The target is a DUF1801 domain-containing protein from Rhodobacterales, possibly one domain of a longer chain. Its site spans strands, loops and a little helix, with a tryptophan and several basic side chains.

Target sequence: MRTLIKSVAQADPTIGSVREERAWGQPSFRTPHKGIGTAVRLGRSKSGIPHLYVHCQTTLIADFRAKWGDDFAYDGNRGLAVTDPNDPRIADFIHSVLSYRLR

Starting design, a helical minibinder of 83 residues: SSLAHDILDAVEDIGYGVHMMLEEGALTRREARRLQRRLRRADRARHDRDRRRGRRLLRRLRRLHRRLEAQQRAHRARRAAAQ

Predicted starting complex, target first:
Amino acid sequence: MRTLIKSVAQADPTIGSVREERAWGQPSFRTPHKGIGTAVRLGRSKSGIPHLYVHCQTTLIADFRAKWGDDFAYDGNRGLAVTDPNDPRIADFIHSVLSYRLR
Amino acid sequence: SSLAHDILDAVEDIGYGVHMMLEEGALTRREARRLQRRLRRADRARHDRDRRRGRRLLRRLRRLHRRLEAQQRAHRARRAAAQ
């Protein structure tokens, strides 16, 4: 996941890169300028399934769910379960997070 | 403003941690609700144009973040020692 997040940022020059930090024992990724995107965090559900977590006040989960429905599992308005990190829709979700404030 | 964005980031970071700590038993439901109400007030206050009040709010949020992370680490250490 870390490599994918970094590559998504690098592939879009308006994003460019991410800053990685640790919070609550988990990796967190932010755009270098606060006006570009919002933070994404790597974690696991209580059952151990890898997730991408975002701020629950964003529309990121709702928008993704409206597009793909039950093809994915969600944790409310804040979490997207990642069972296949090679699914191009996961990269598309990460791009939406890292460009969130450009829209 | 960048101060308002910093406050929002702090609120988001703490909110994430409160959720985790509640799930792992490091906070009670009552404690988590109290913290969430405090975070909601801070979120609404991030647009305050008084820079001194905004900087004080951000400092308080950062202190709260450090205190809760320490509490989480202590909780995890006690659980590990009990196993």

The binder's first helix runs along target K34, R30, R41, H55 and R78, while its first and third helices meet around target W24. All structures and effects on binding here are a prediction model's presumably reasonable guesses, not measurements. Each mutant is made from the best design so far, called the reference, and compared with it.

## Mutant 1: L8->I

Problem: Binder L8, in the first helix, rests against target R101. What would you expect from L8->I?

Solution: Expect roughly unchanged binding, so the reference stays. Isoleucine only grazes target R101, which suggests that close packing there is not essential.

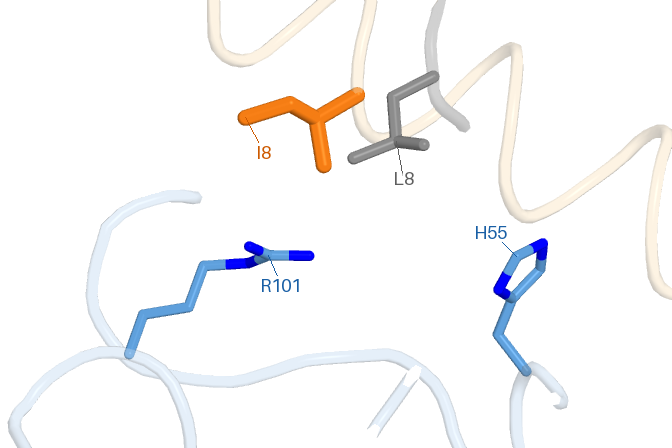
L8->I near target H55 and R101, with the old side chain gray, the new one orange and target residues blue. Here and below, any dashes link polar atoms that lie close in one sampled model; only those that persist from model to model count as bonds in the text.

## Mutant 2: D6->E

Problem: Binder D6, in the first helix, forms a salt bridge with target K34. Is D6->E a gain, a loss or a wash?

Solution: A predicted gain, and this becomes the reference. E6 lies against target K34 without the salt bridge, and binder H5 picks up target G35. The longer side chain may fit this loop better while keeping a negative charge near the lysine.

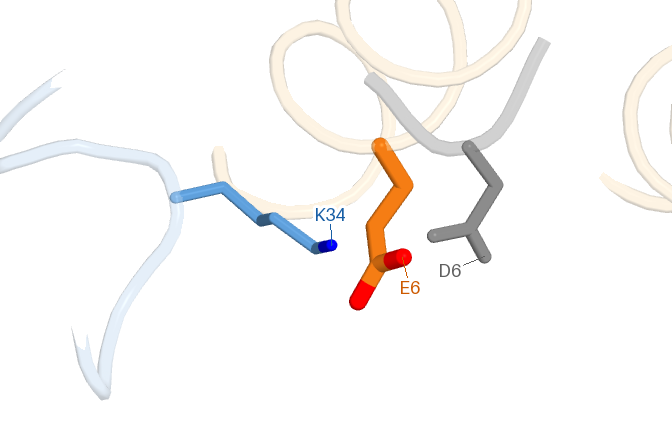
D6->E beside target K34.

## Mutant 3: D43->R

Problem: Binder D43, in the second helix, has no lasting contact with the target. Does D43->R damage the interface?

Solution: No, it is predicted to benefit binding, and R43 joins E6 in the reference. The arginine only brushes target Q57, too little contact to explain the improvement.

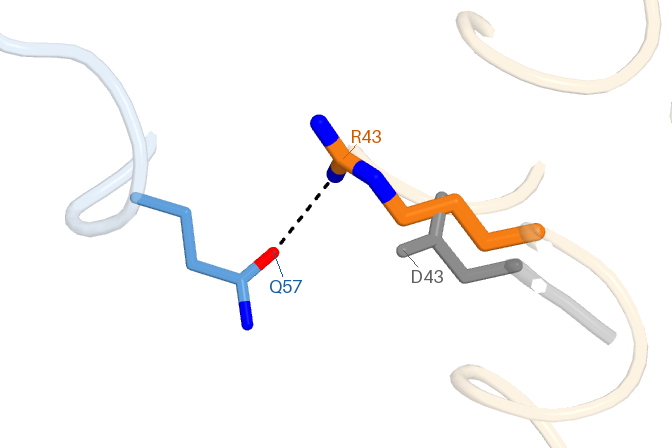
D43->R beside target Q57.

## Mutant 4: Y16->F

Problem: Binder Y16, in the first helix, touches target W24, Q26, R41 and Y53 and hydrogen-bonds to Q26. True or false: with Y16->F, predicted binding falls below the reference.

Solution: True, and by a wide margin. Phenylalanine keeps only target R41 and Y53, and hydrogen bonds from binder E12 to target H55 and binder D13 to target W24 disappear. Since only a hydroxyl is removed, this position probably needs a polar group to anchor it.

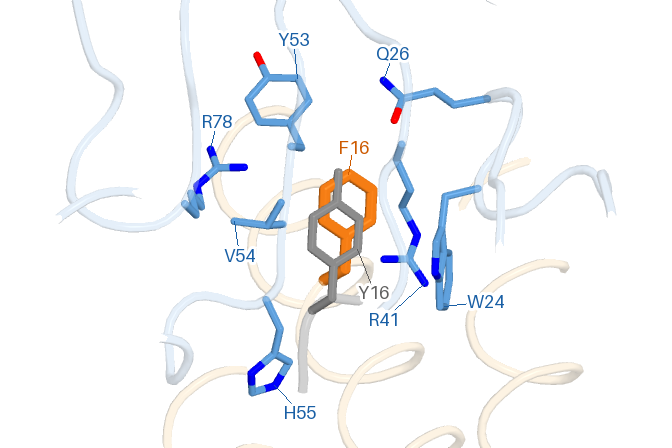
Y16->F among target W24, Q26, R41 and Y53.

## Mutant 5: E69->Q

Problem: Binder E69, in the third helix, lies against target W24 and hydrogen-bonds to its backbone. What's the verdict on E69->Q?

Solution: Unfavorable: much weaker predicted binding. Glutamine still touches target W24 but loses the backbone bond. Binder E12 and D13 also lose hydrogen bonds, although binder H19 gains target C56. The amide is nearly the same size as the carboxylate, so the likely loss is a strong, charged hydrogen-bond acceptor.

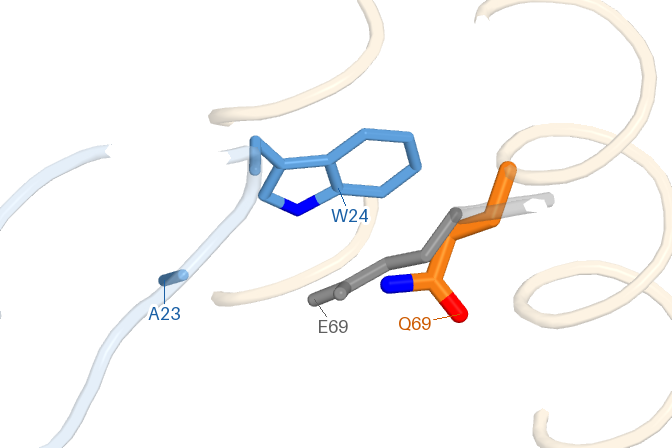
E69->Q beside target A23 and W24.

## Mutant 6: E69->V

Problem: The reference still has E69 bonded to the backbone of target W24. What would you expect from E69->V?

Solution: Expect far weaker binding. Valine touches the tryptophan, but its side chain cannot hydrogen-bond. Binder H65 loses target W24, while binder R76 gains a bond to that residue's backbone. Apparently neither this bond nor hydrophobic contact replaces the glutamate.

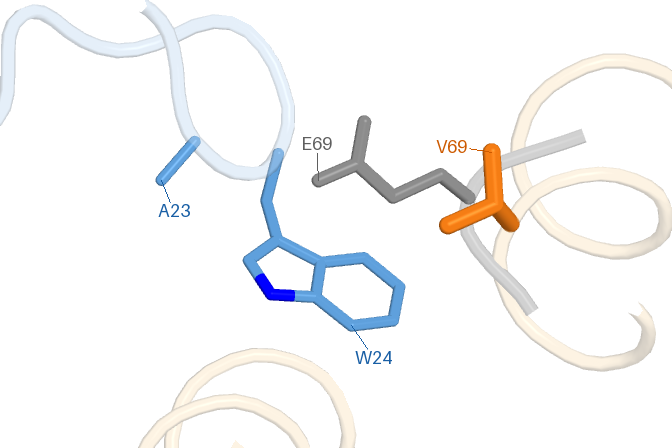
E69->V beside target A23 and W24.

## Mutant 7: E23->Q

Problem: Binder E23, in the first helix, pairs with target R78 but also sits near the like charge of target D75. A quick check on E23->Q: gain, loss or wash?

Solution: A wash in the model, so E23 stays. Glutamine makes no steady contact with the target. Removing an attraction and a repulsion together may leave the balance where it was.

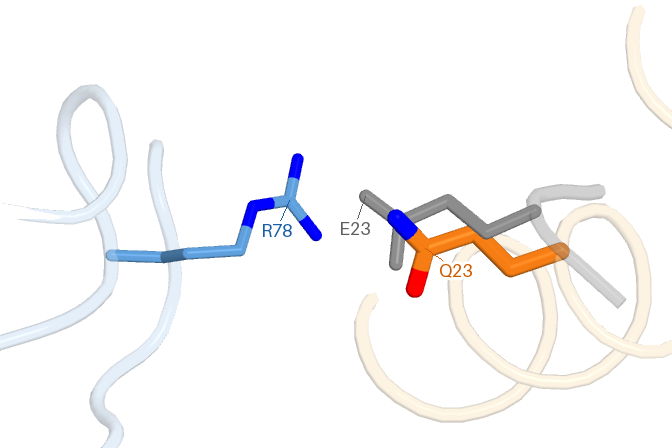
E23->Q near target R78.

## Mutant 8: H5->Q

Problem: Binder H5, early in the first helix, leans on target K34 and G35. Can you tell whether H5->Q damages the interface?

Solution: Yes, predicted binding suffers. Glutamine leaves that loop and just grazes target R101. Binder L8 loses target R101, and binder D9 loses its salt bridge to target R30 and its packing against K34. The histidine ring plausibly helps seat this end of the helix.

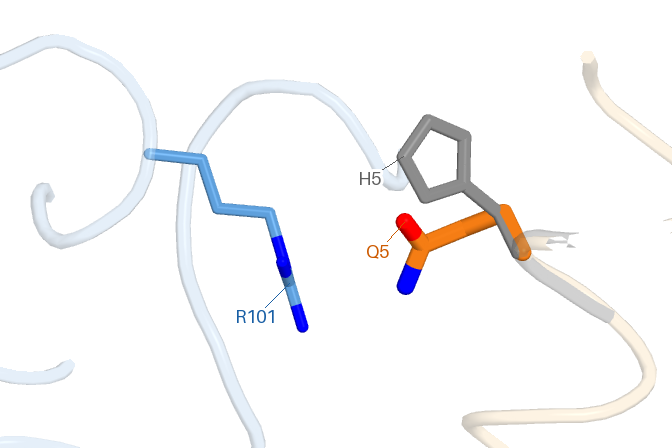
H5->Q near target R101, with the old binder laid onto the new pose.

## Mutant 9: M20->D

Problem: Binder M20, in the first helix, lies against target W24 and Q26. True or false: with M20->D, the binder is expected to bind less well than the reference.

Solution: True, it is predicted to bind far less well. Aspartate forms salt bridges with target R41 and R78, and binder Y16 reaches target A39. However, binder positions 16 and 20 both leave target W24, and binder D13 loses a hydrogen bond to it as well as its bridge to target R41. The new charge pairs seem a poor trade for enclosing the tryptophan.

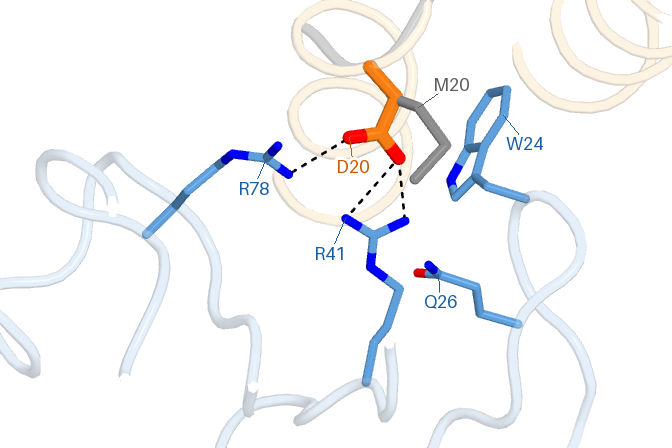
M20->D among target W24, Q26, R41 and R78.

## Mutant 10: Q72->D

Problem: Binder Q72, in the third helix, also flanks target W24. What's the verdict on Q72->D?

Solution: Unfavorable: weaker computed binding. Aspartate still touches the tryptophan, but binder M20 loses target W24 and Q26. A shorter, charged side chain may disturb how the two helices close around the ring.

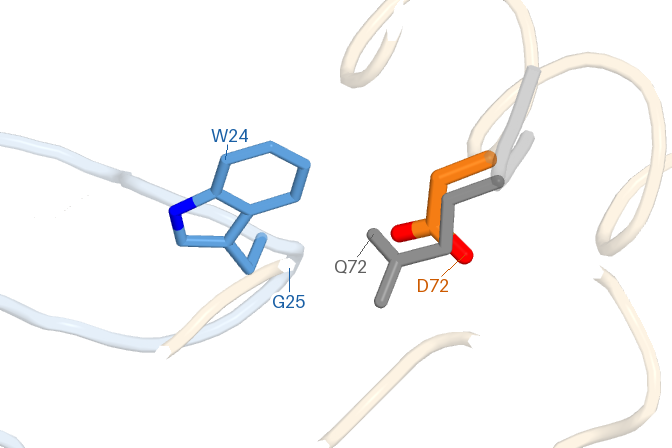
Q72->D beside target W24 and G25.

## Mutant 11: E69->R

Problem: Binder E69 holds target W24 through packing and a bond to its backbone. What would you expect from reversing the charge with E69->R?

Solution: Expect much weaker binding. Arginine keeps the packing without the bond, and binder D13 loses its bridge to target R30, though binder H19 gains target C56. Glutamine, valine and arginine all give up the same backbone bond, which points to it as the glutamate's main contribution.

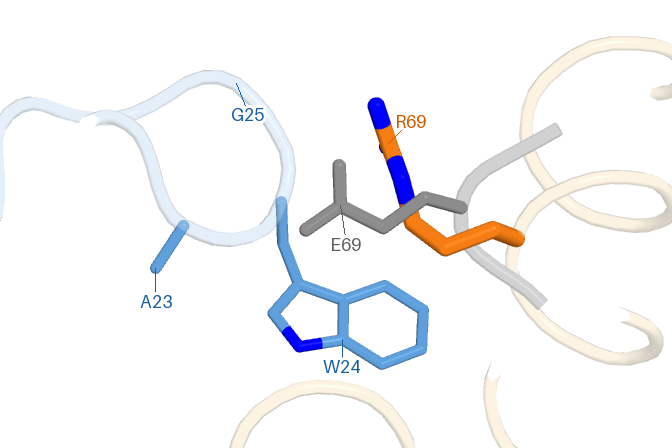
E69->R beside target A23, W24 and G25.

## Mutant 12: Y16->E

Problem: Binder Y16 sits among target W24, Q26, R41 and Y53, with a hydrogen bond to Q26. Is Y16->E a gain, a loss or a wash?

Solution: A large predicted gain, and E16 joins E6 and R43 in the reference. Glutamate forms salt bridges with target R41 and R78, lies against R41 and H55, and hydrogen-bonds to the backbone of C56. Binder E6 now bridges to target K34 and binder R76 bonds to the backbone of target W24, while some contacts go, including binder D13's bridge to target R41. Unlike phenylalanine, glutamate offers a polar anchor, and its charge probably suits the neighboring arginines better than tyrosine does.

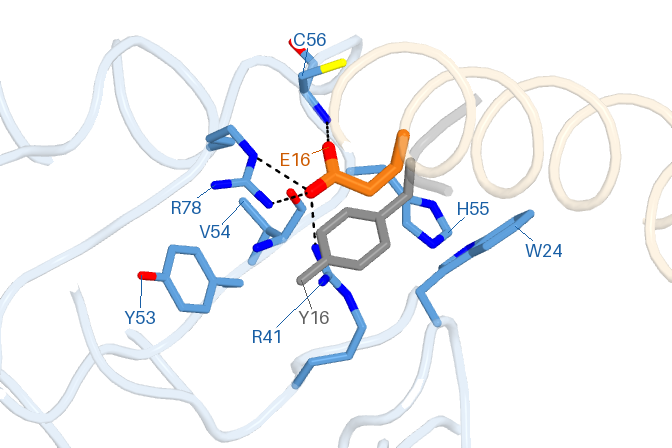
Y16->E among target R41, H55, C56 and R78.

## Mutant 13: H19->D

Problem: Binder H19, a turn further along the first helix, rests on target C56 and R78. Does H19->D damage the interface?

Solution: Yes, modelled binding suffers badly. Aspartate finds no stable partner, and binder E6 loses its bridge to target K34, although binder E12 regains a hydrogen bond to target H55. The short acid probably cannot fill the ring's place, and it may repel binder E16.

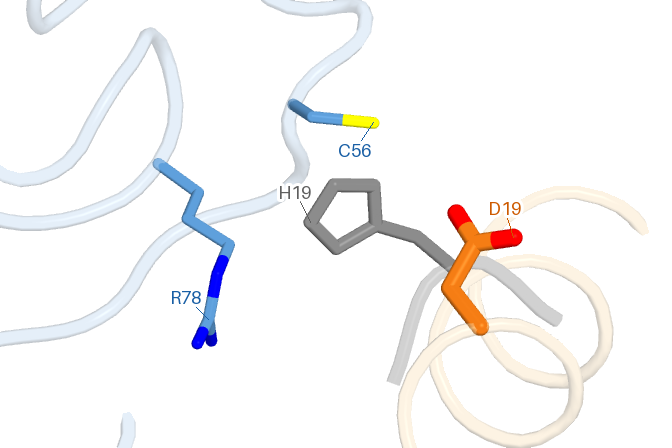
H19->D near target C56 and R78.

## Mutant 14: L8->F

Problem: Binder L8 still contacts target R101. True or false: with L8->F, predicted binding is no longer as good as in the reference.

Solution: True, it is predicted to bind less well. Phenylalanine moves to target Q57 and T58, while binder H5 and D9 take up target R101. Binder H5, E6 and D9 each lose a contact with target K34 or G35. Since isoleucine is tolerated, the bulkier ring may be drawing the helix away from that loop.

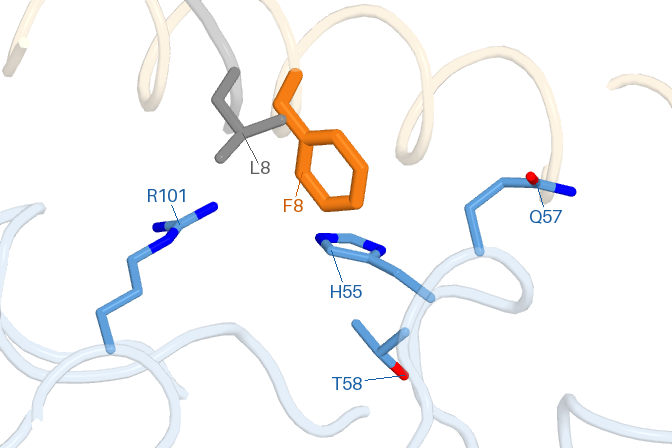
L8->F among target H55, Q57, T58 and R101.

## Mutant 15: H65->F

Problem: Binder H65, in the third helix, sits against target W24. What's the verdict on H65->F?

Solution: Unfavorable: weaker predicted binding. Phenylalanine touches the same tryptophan and nothing else shifts, so the contacts do not explain the loss.

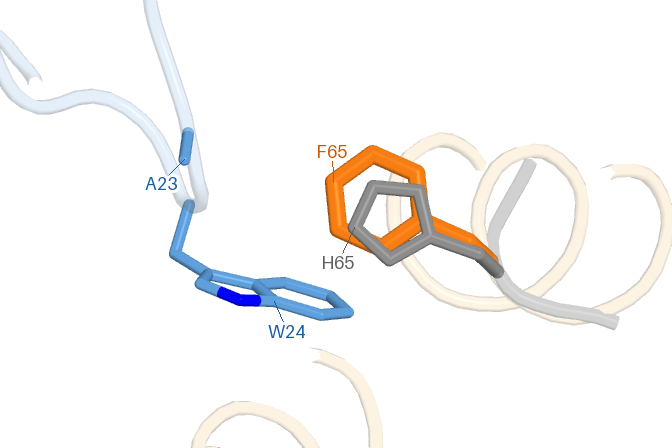
H65->F beside target A23 and W24.

## Mutant 16: L68->F

Problem: Binder L68, in the third helix, makes a hydrophobic contact with target W24. What would you expect from L68->F?

Solution: Expect weaker binding. Phenylalanine keeps the contact, and binder E12 gains target Q57. The larger ring may fit less comfortably, but the contacts show no clear cause.

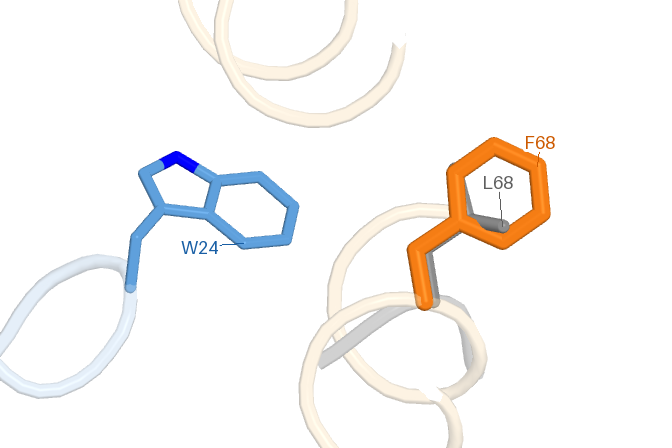
L68->F beside target W24.

## What the target wants

The best design is mutant 12, which carries D6->E, D43->R and Y16->E. It is predicted to bind far better than the starting design, and its interface is modelled with confidence.

Final sequence: SSLAHEILDAVEDIGEGVHMMLEEGALTRREARRLQRRLRRARRARHDRDRRRGRRLLRRLRRLHRRLEAQQRAHRARRAAAQ

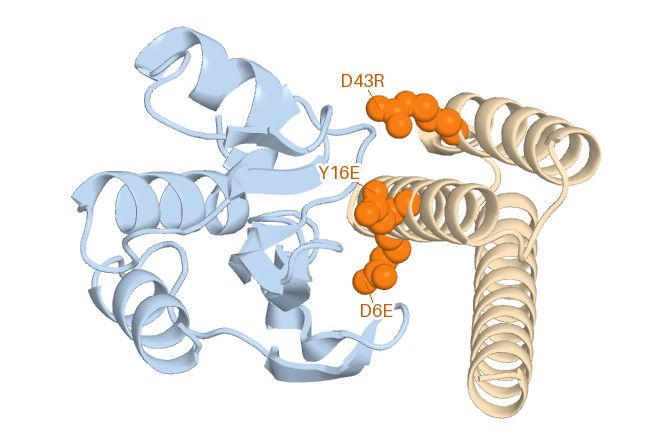
The whole final complex, with the target pale blue, the binder pale orange and the side chains changed from the start shown as orange spheres.

The predictions favor an acidic first helix facing the target's basic residues. Binder position 16 matters most among the improvements, where glutamate reaches target R41, R78 and the C56 backbone. Binder E6 and D9 pair with target K34, and D9 also with target R30. In the second helix, arginine is preferred to aspartate at 43, and in the final complex it hydrogen-bonds to target Q57.

They also favor keeping target W24 enclosed, with packing from binder M20, H65, L68 and Q72 and hydrogen bonds from binder D13, E69 and R76. Glutamate at 69 outperforms every replacement tried. Histidines suit binder positions 5 and 19, while position 8 accepts leucine or isoleucine and 23 accepts glutamate or glutamine.

The changes to avoid, by these predictions, are a ring with no polar group at binder position 16, phenylalanine at 8, 65 or 68, and aspartate at 19, 20 or 72. Even on this basic site, added negative charge appears to help only where it reaches a partner and leaves the target's tryptophan well enclosed.